# Nanobody variants against a Subdoligranulum restriction endonuclease

The target is a restriction endonuclease from Subdoligranulum sp. APC924/74.

Target sequence: MQNKLAAVDAMDGHEFEYFCAELLKENGFVNVEVTQASGDFGVDVLAEKDGVTYAVQCKCYSDKVGNHAVQEATSGAQYYHRMVAVVLTNSTFTPAAIETAQKTNVLLWDREKLKEMMA

Starting nanobody, with both chains numbered sequentially as shown: QVQLQESGGGLVQAGDSLRLSCTTSGSTISTFVLGWFRQAPGEEREFGASIRYDGLTNYADSVKGRFTISRDNAKNTVYLQMNSLKAEDTAVYYCAALDLLRPGAGSAKSYWGQGTQVTVSS

Here is the predicted structure of the unmutated complex.
């Protein structure tokens, strides 16, 4: 596990997006698509599981993920008509990000969740 | 903790309509994504329909235009209106819920009902 996480931590954003897409497929998600969005659309991966549609913002950071990522995921879910907005990271979230996610119903998948999905 | 109870299944003829209900207990459903799944004999469970807490819906192609999912949060109930039923709609229908619990904490939990039989005779 430690070596796999070190490899993830070394990824750039583009590599991490495709890694997350494959990881979702391995965890039972279907219709997984890396978006071609530019600018303000805010999400990197679309997926579906058990009929629920997801818009996933992928953040590969050494620092904690802030509130802006949560706002991006919310906007992307609206744009792509997805039921659930998610931020998935190899890191953790700031308290402000957690508070915003609770108020906007954004699902936060941090480093511990990422490790669960990789096991 | 959260329990789901389906009702409204039965035997009908092709072309008929049937309405399924699923009542939750143990929590309110105002933040749940709710859905209906079905399993025919010898087949894997398949998605039918889902509905988000704000009314946004999703349907499998096989039921689109014939089935309508709806929710009544005050009654903790989700419905599946099934019109123009076909023999291939014969299955056990399961209610499911995805509780986003604490979305900011990354927790979500799914719950399943025990199912209700729908049989469509030709």
């Amino acid at each position: 596990m430690q070596n796999k996480l070190a490899a993830v931590d070394a990824m750039d954003g583009h590599e991490f997006e495709y890694f997350c897409a494959e990881l979702l497929k391995e965890n039972g998600f279907v219709n997984v698509e890396v978006t071609q969005a530019s600018g303000d659309f805010g999400v990197d991966v679309l997926a579906e599981k058990d009929g629920v549609t997801y818009a996933v913002q992928c953040k590969c950071y050494s620092d904690k993920v802030g509130n802006h990522a949560v706002q991006e995921a919310t906007s992307g879910a609206q744009y792509y008509h997805r039921m659930v907005a998610v931020v998935l990271t190899n890191s953790t979230f700031t308290p402000a990000a957690i508070e915003t996610a609770q108020k906007t119903n954004v699902l936060l998948w941090d480093r511990e969740k990422l490790k669960e999905m990789m096991a | 903790q959260v329990q789901l109870q389906e009702s409204g299944g039965g035997l009908v003829q092709a072309g008929d309509s049937l309405r399924l209900s699923c009542t939750t207990s143990g929590s309110t459903i105002s933040t749940f994504v709710l859905g209906w799944f079905r399993q025919a004999p010898g087949e894997e469970r398949e998605f039918g329909a889902s509905i988000r807490y704000d009314g946004l819906t999703n349907y499998a192609d096989s039921v689109k235009g014939r089935f309508t999912i709806s929710r009544d949060n005050a009654k903790n109930t989700v419905y599946l209106q099934m019109n123009s039923l076909k023999a291939e709609d014969t299955a056990v229908y399961y209610c499911a819920a995805l509780d986003l619990l604490r979305p900011g904490a990354g927790s979500a939990k799914s719950y399943w009902g025990q199912g209700t039989q729908v049989t469509v005779s030709s």

Nothing here is measured in a lab: every structure and every outcome is a computed prediction.

## The CDR3 loop

How does P103K alter the interaction between the binder and the target?

The predicted interaction is greatly diminished. The binder's P103, in CDR3, rests against target N105 and V106 and makes a backbone-to-backbone hydrogen bond with target L108. With lysine, no reliable pose emerges, perhaps because the loop needs proline's rigidity to line up these contacts. The starting design remains the template, the best design so far and the basis for the next trial.

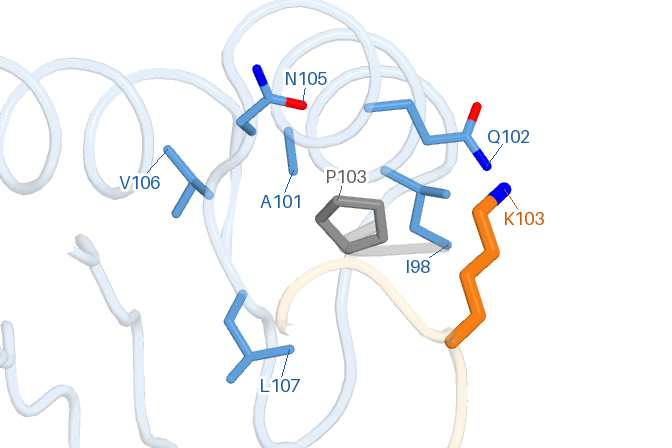
P103K is laid onto the template's pose, with the old side chain gray, the new one orange, and target residues including N105 and V106 blue. Dashes in these pictures mark polar contacts in a single prediction; the text goes by what most predictions agree on, which may be fewer bonds.

## CDR2 and CDR1 around target M83

Is binding to the target diminished in the R52Q variant?

Yes, predicted binding is diminished. The binder's R52, in CDR2, hydrogen-bonds to the backbone of target R82 and M83 and leans on M83. Glutamine is shorter and uncharged, so it may not reproduce those bonds, but the variant's pose is too uncertain to tell.

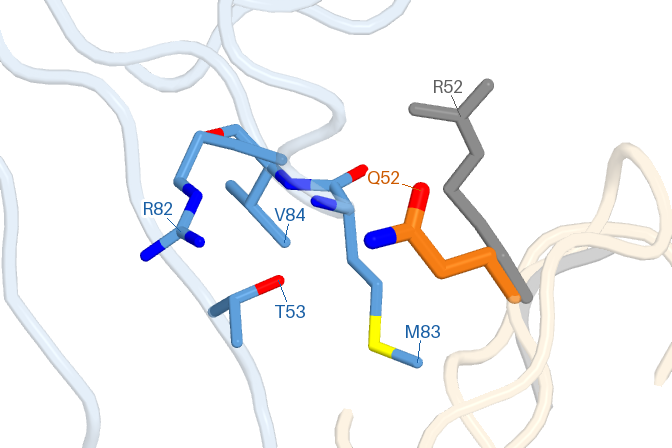
R52Q is overlaid on the template's pose beside target T53, R82, M83 and V84.

Had the template carried R52Y, would it hold the target more firmly?

No, it is predicted to hold far less firmly. Tyrosine puts a rigid ring where arginine offers a flexible chain and several hydrogen-bond donors to the target backbone. The ring may fit poorly there, though no dependable pose is available to check.

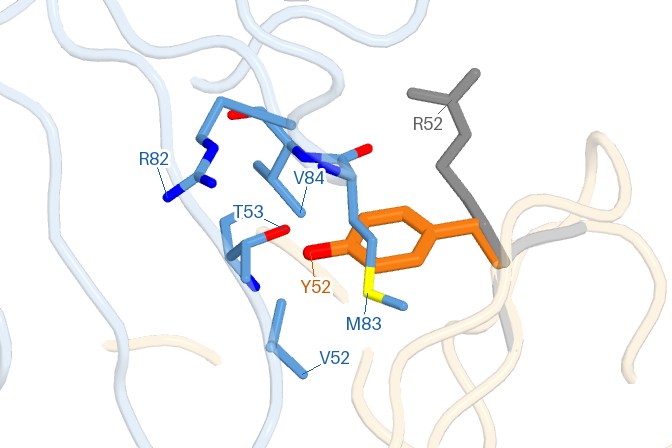
R52Y is laid onto the template's pose near target V52, R82 and M83.

If we introduce L56I, what happens to binding?

Predicted binding decreases. The binder's L56, also in CDR2, lies against target M83, whereas the isoleucine variant cannot be placed with confidence. Both side chains are hydrophobic and equal in size, which suggests that shape matters: isoleucine branches closer to the backbone.

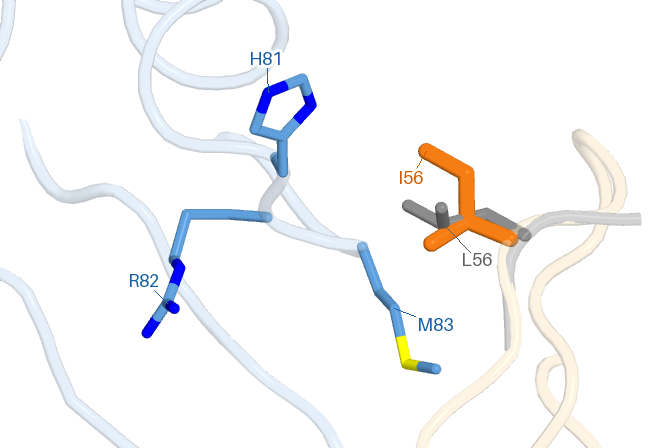
L56I is overlaid on the template's pose next to target H81, R82 and M83.

How does R52N alter the interaction?

The modelled interaction is greatly diminished, and the complex has no trustworthy pose. Asparagine can donate hydrogen bonds but has much less reach than arginine. This template may depend on bonding to the backbone of both target R82 and M83.

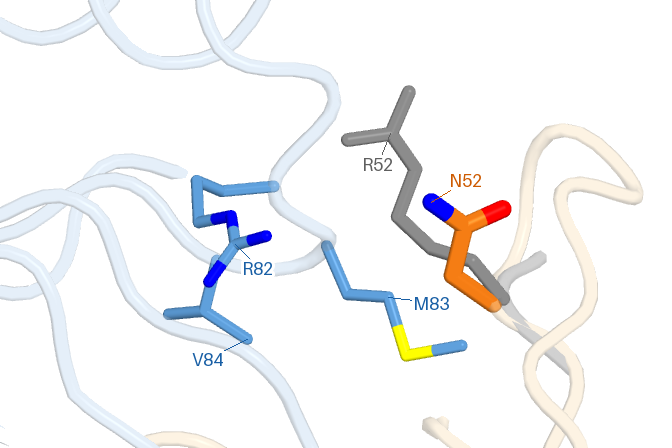
R52N is laid onto the template's pose beside target R82, M83 and V84.

Is binding diminished in the R52S variant?

Yes, computed binding is sharply diminished, and the pose is again uncertain. Serine is probably too small to replace either arginine's bonds to the target backbone or its contact with target M83.

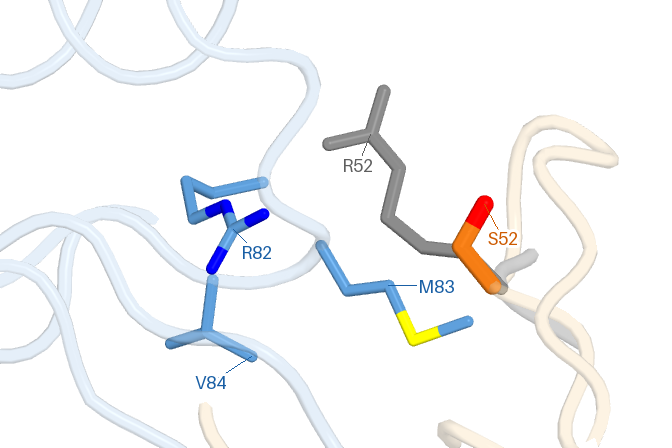
R52S is overlaid on the template's pose with target R82, M83 and V84.

Would the binder hold on more firmly with N58I?

No, less firmly, according to the prediction. The binder's N58, in CDR2, hydrogen-bonds to the backbone of target G51 and touches target M83. Isoleucine's side chain cannot make that bond and also has a different shape. Without a reliable pose, the two effects cannot be separated.

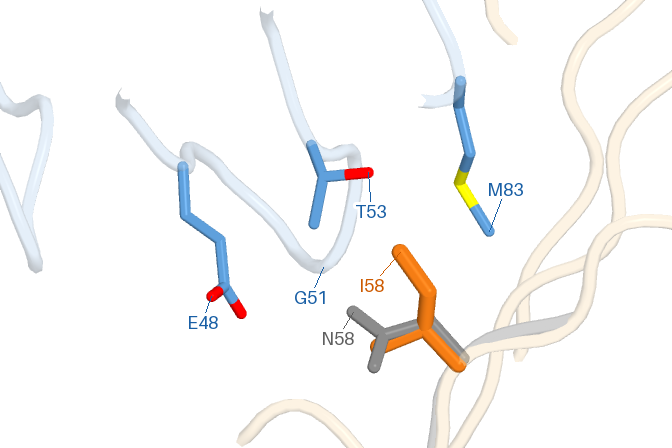
N58I is laid onto the template's pose among target E48, G51, T53 and M83.

What happens to binding if we introduce V33L?

Predicted binding decreases steeply. The binder's V33, in CDR1, only grazes target V52, M83 and V84, and the leucine variant gives no convincing pose. Such light contacts do not explain so large a loss, although there may be little room for a longer side chain. The template is still the starting design.

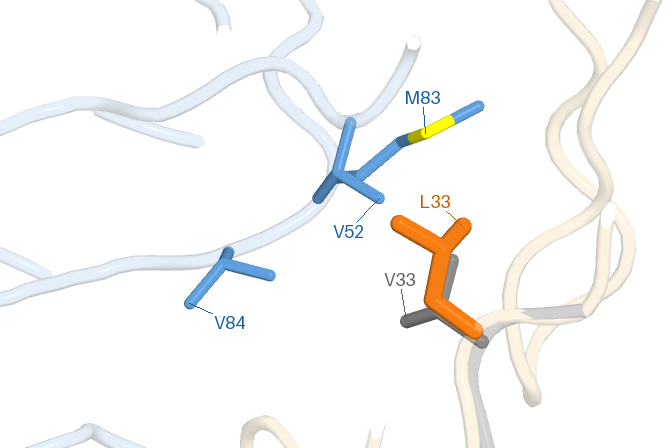
V33L is overlaid on the template's pose near target V52, M83 and V84.

## CDR3 and CDR2 along the target's D50 and M83 loops

How does K109Y alter the interaction?

The predicted interaction is greatly enhanced. The binder's K109, in CDR3, has no steady contact with the target. Tyrosine hydrogen-bonds to the backbone of target D50 and packs against D50 and V52. A ring tipped with a hydroxyl plausibly suits a site offering both nonpolar surface and exposed backbone.

Elsewhere, binder F47 gains contact with target D50, binder L101 meets target Q102, and binder A105 forms a backbone hydrogen bond to target W109. Binder S50 loses contact with target M83, and binder P103 loses its bond to target L108. K109Y joins the template.

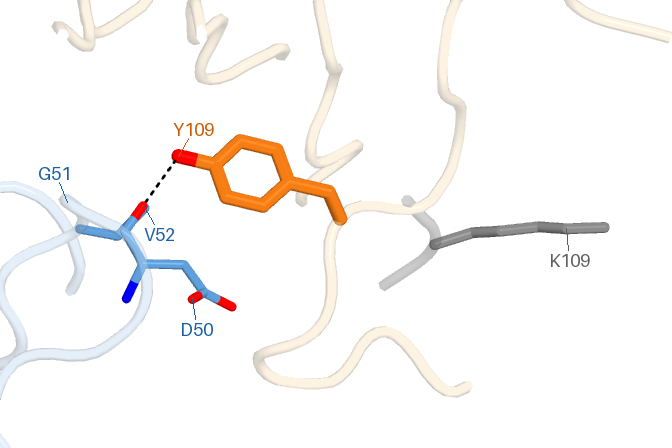
K109Y is shown with target D50, G51 and V52, the old binder laid onto the new pose.

Is binding diminished in the R52M variant?

Yes, modelled binding is diminished. Methionine keeps arginine's contact with target M83 but gives up the hydrogen bonds to the backbone of target R82 and M83. Hydrophobic contact alone appears insufficient at this position.

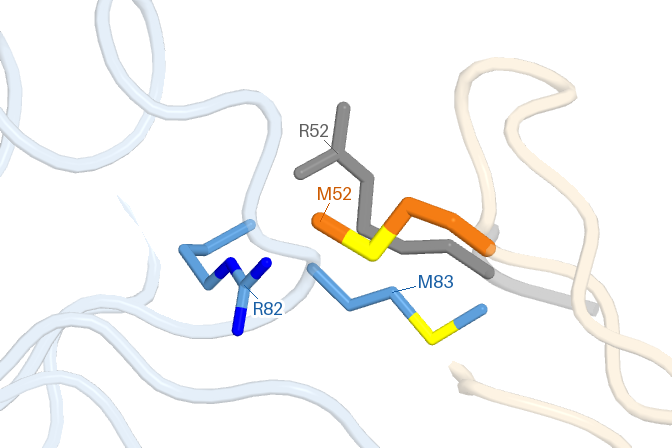
R52M is shown beside target R82 and M83.

Had the template carried S50D, would it hold the target more firmly?

No, it is expected to hold far less firmly. The binder's S50, in CDR2, hydrogen-bonds to the backbone of target G51, and the variant has no dependable pose. Aspartate lacks serine's donor hydroxyl and would bring negative charge near target D50, either of which could account for the loss.

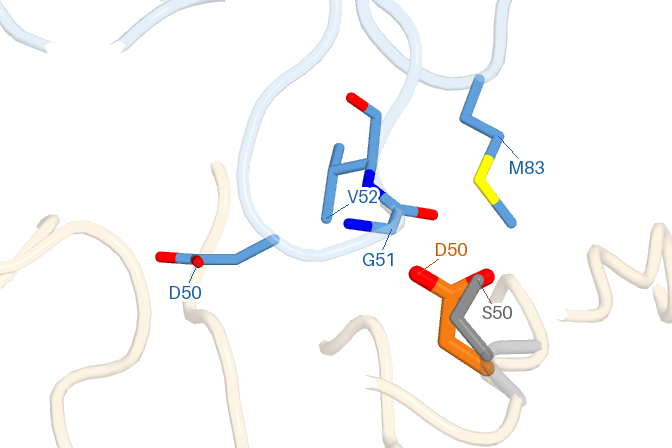
The binder's S50D is laid onto the template's pose near target D50, G51, V52 and M83.

If we introduce A108E, what happens to binding?

Predicted binding increases. In this template, the binder's A108 in CDR3 has no lasting target contact, while glutamate forms a salt bridge with target K49. It also sits close to the negative charge of target D50, but the attraction apparently outweighs that repulsion. The template now carries A108E and K109Y.

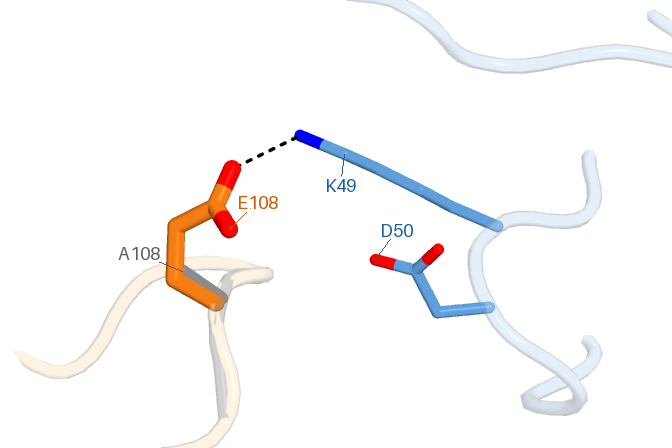
A108E is shown with target K49 and D50.

## CDR3 and CDR2 across the wider interface

How does G106M alter the interaction?

The computed interaction is greatly diminished. The binder's G106, in CDR3, only brushes target L107, W109 and K113, while methionine lies against target K113 and M117.

Neighbouring contacts change too. Binder S107 trades its hydrogen bond to target K49 and its contact with target W109 for packing and a backbone hydrogen bond with target Y54. Binder G104 gains a backbone hydrogen bond to target K113, and binder E108 is no longer close to target D50. Glycine may permit a loop shape that is worth more than the added contacts.

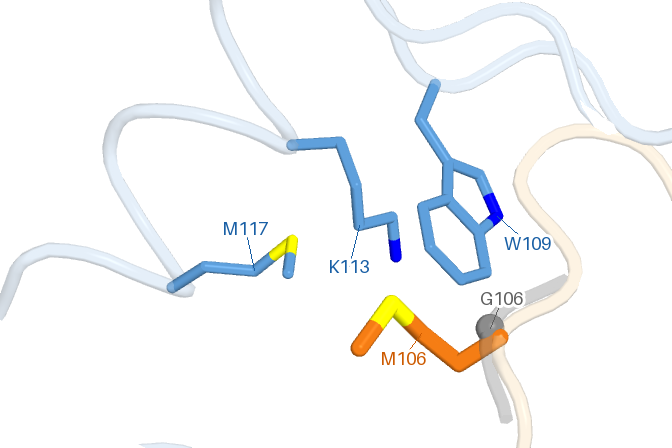
G106M is shown with target W109, K113 and M117.

Is binding diminished in the N58L variant?

No, predicted binding is about the same. Leucine replaces asparagine's hydrogen bond to the backbone of target G51 with packing on that residue, so the bond seems replaceable here. The poorer showing of N58I could reflect isoleucine's branching or the different template. The template keeps N58.

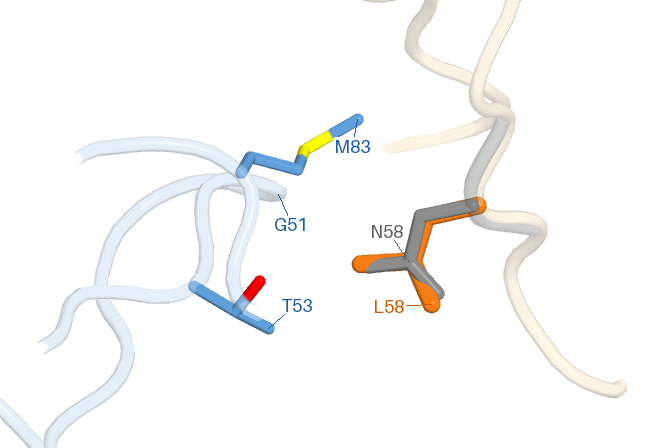
N58L is shown near target G51, T53 and M83.

Would the binder hold on more firmly with L98W?

No, far less firmly, by prediction. The binder's L98, in CDR3, contacts target V52, and tryptophan reaches both V52 and Y54. However, binder Y53 loses contact with target N105, binder L100 with target L107, and binder L101 with target Q102. The bulky ring probably wins its local contact by displacing other parts of the binder.

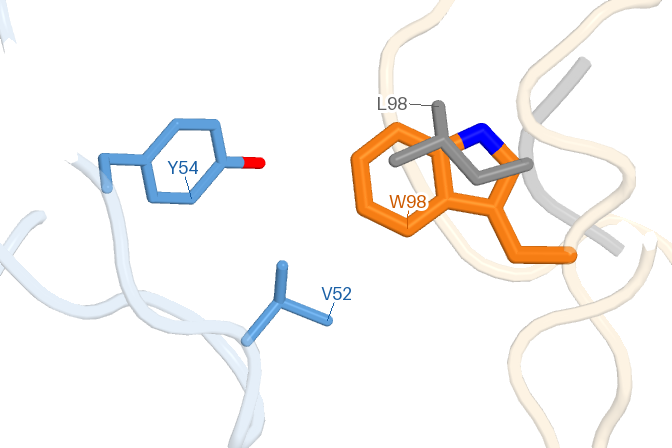
L98W is shown beside target V52 and Y54.

What happens to binding if we introduce R52N into the present template?

Predicted binding increases. Asparagine keeps both the packing on target M83 and the hydrogen bond to its backbone, while dropping arginine's bond to target R82. Binder G104 also gains a backbone hydrogen bond to target K113.

The same mutation ranks far worse in the starting design. Perhaps, with E108 and Y109 anchoring the binder, arginine's reach becomes unnecessary and a compact polar residue settles better. R52N joins the template.

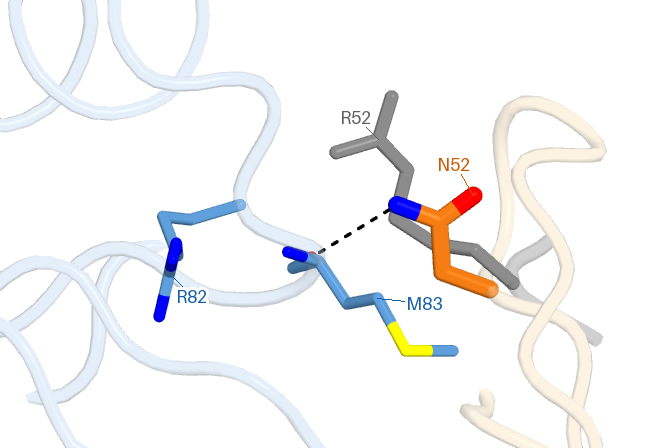
R52N is shown with target R82 and M83.

How does A105M alter the interaction?

The modelled interaction is diminished. The binder's A105, in CDR3, makes a backbone hydrogen bond to target W109, whereas methionine loses it and merely skims target K113. The bond from binder G104 to target K113 also disappears. The larger side chain seems to disturb the loop, a cost not repaid by binder E108 moving away from target D50.

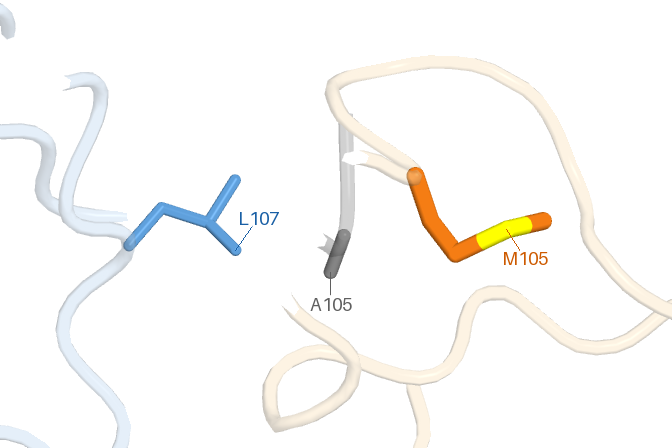
A105M is shown near target L107.

Is binding diminished in the Y109T variant?

Yes, predicted binding is greatly diminished. Threonine makes no steady target contact, forfeiting tyrosine's hydrogen bond to the target D50 backbone and its packing on D50 and V52. The pose shifts, separating binder T31 from target N105 and binder F47 from target D50, and breaking the bond from binder G104 to target K113. Threonine has a hydroxyl but presumably lacks the ring's reach and surface. The template keeps Y109.

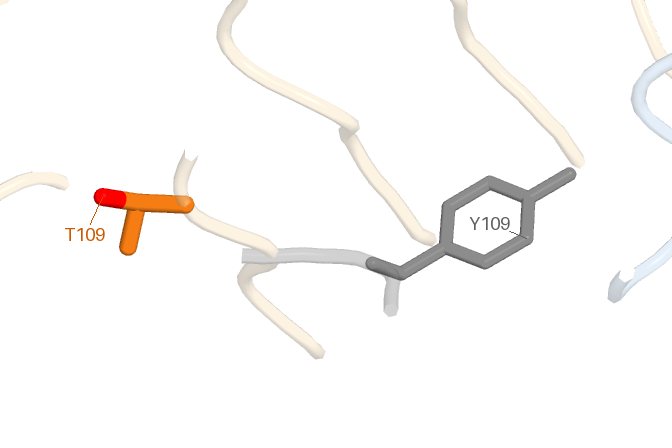
Y109T is shown with the old binder laid onto the new pose and no target residue close enough to draw.

## What this target wants from a binder

The best design carries R52N, A108E and K109Y. It ranks far above the start, and its interface is predicted with confidence.

Its sequence: QVQLQESGGGLVQAGDSLRLSCTTSGSTISTFVLGWFRQAPGEEREFGASINYDGLTNYADSVKGRFTISRDNAKNTVYLQMNSLKAEDTAVYYCAALDLLRPGAGSEYSYWGQGTQVTVSS

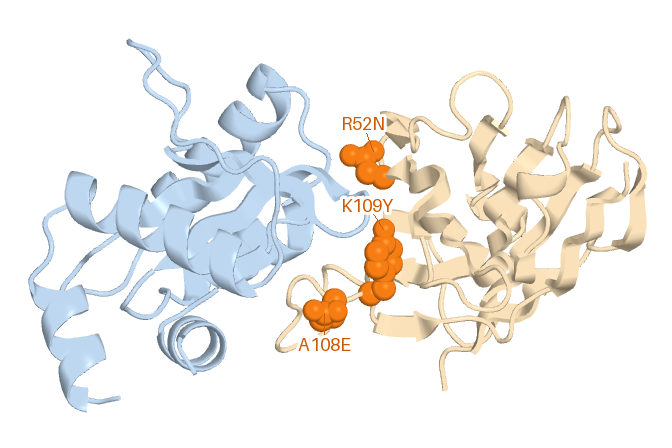
The whole complex shows the target in pale blue and the binder in pale orange, with the R52N, A108E and K109Y side chains as orange spheres.

The predictions favor a grip on the target's K49 to V52 stretch. On the binder, that means tyrosine at 109 for packing and a hydrogen bond, glutamate at 108 to pair with target K49, and a small donor such as serine at 50 rather than aspartate. Framework F37 and F47 flank this site, and position 58 accepts asparagine or leucine.

Around target M83, they favor leucine at binder position 56 and a side chain at 52 that bonds to the target backbone. Arginine does best in the starting design, and asparagine once E108 and Y109 are present.

Along the rest of CDR3, binder L100 and L101 supply packing, S107 bonds to target K49, and G104 and A105 make backbone hydrogen bonds. The predictions favor keeping the binder's P103 and avoiding extra bulk at its positions 33, 98, 105 and 106, even where a larger side chain adds contacts of its own.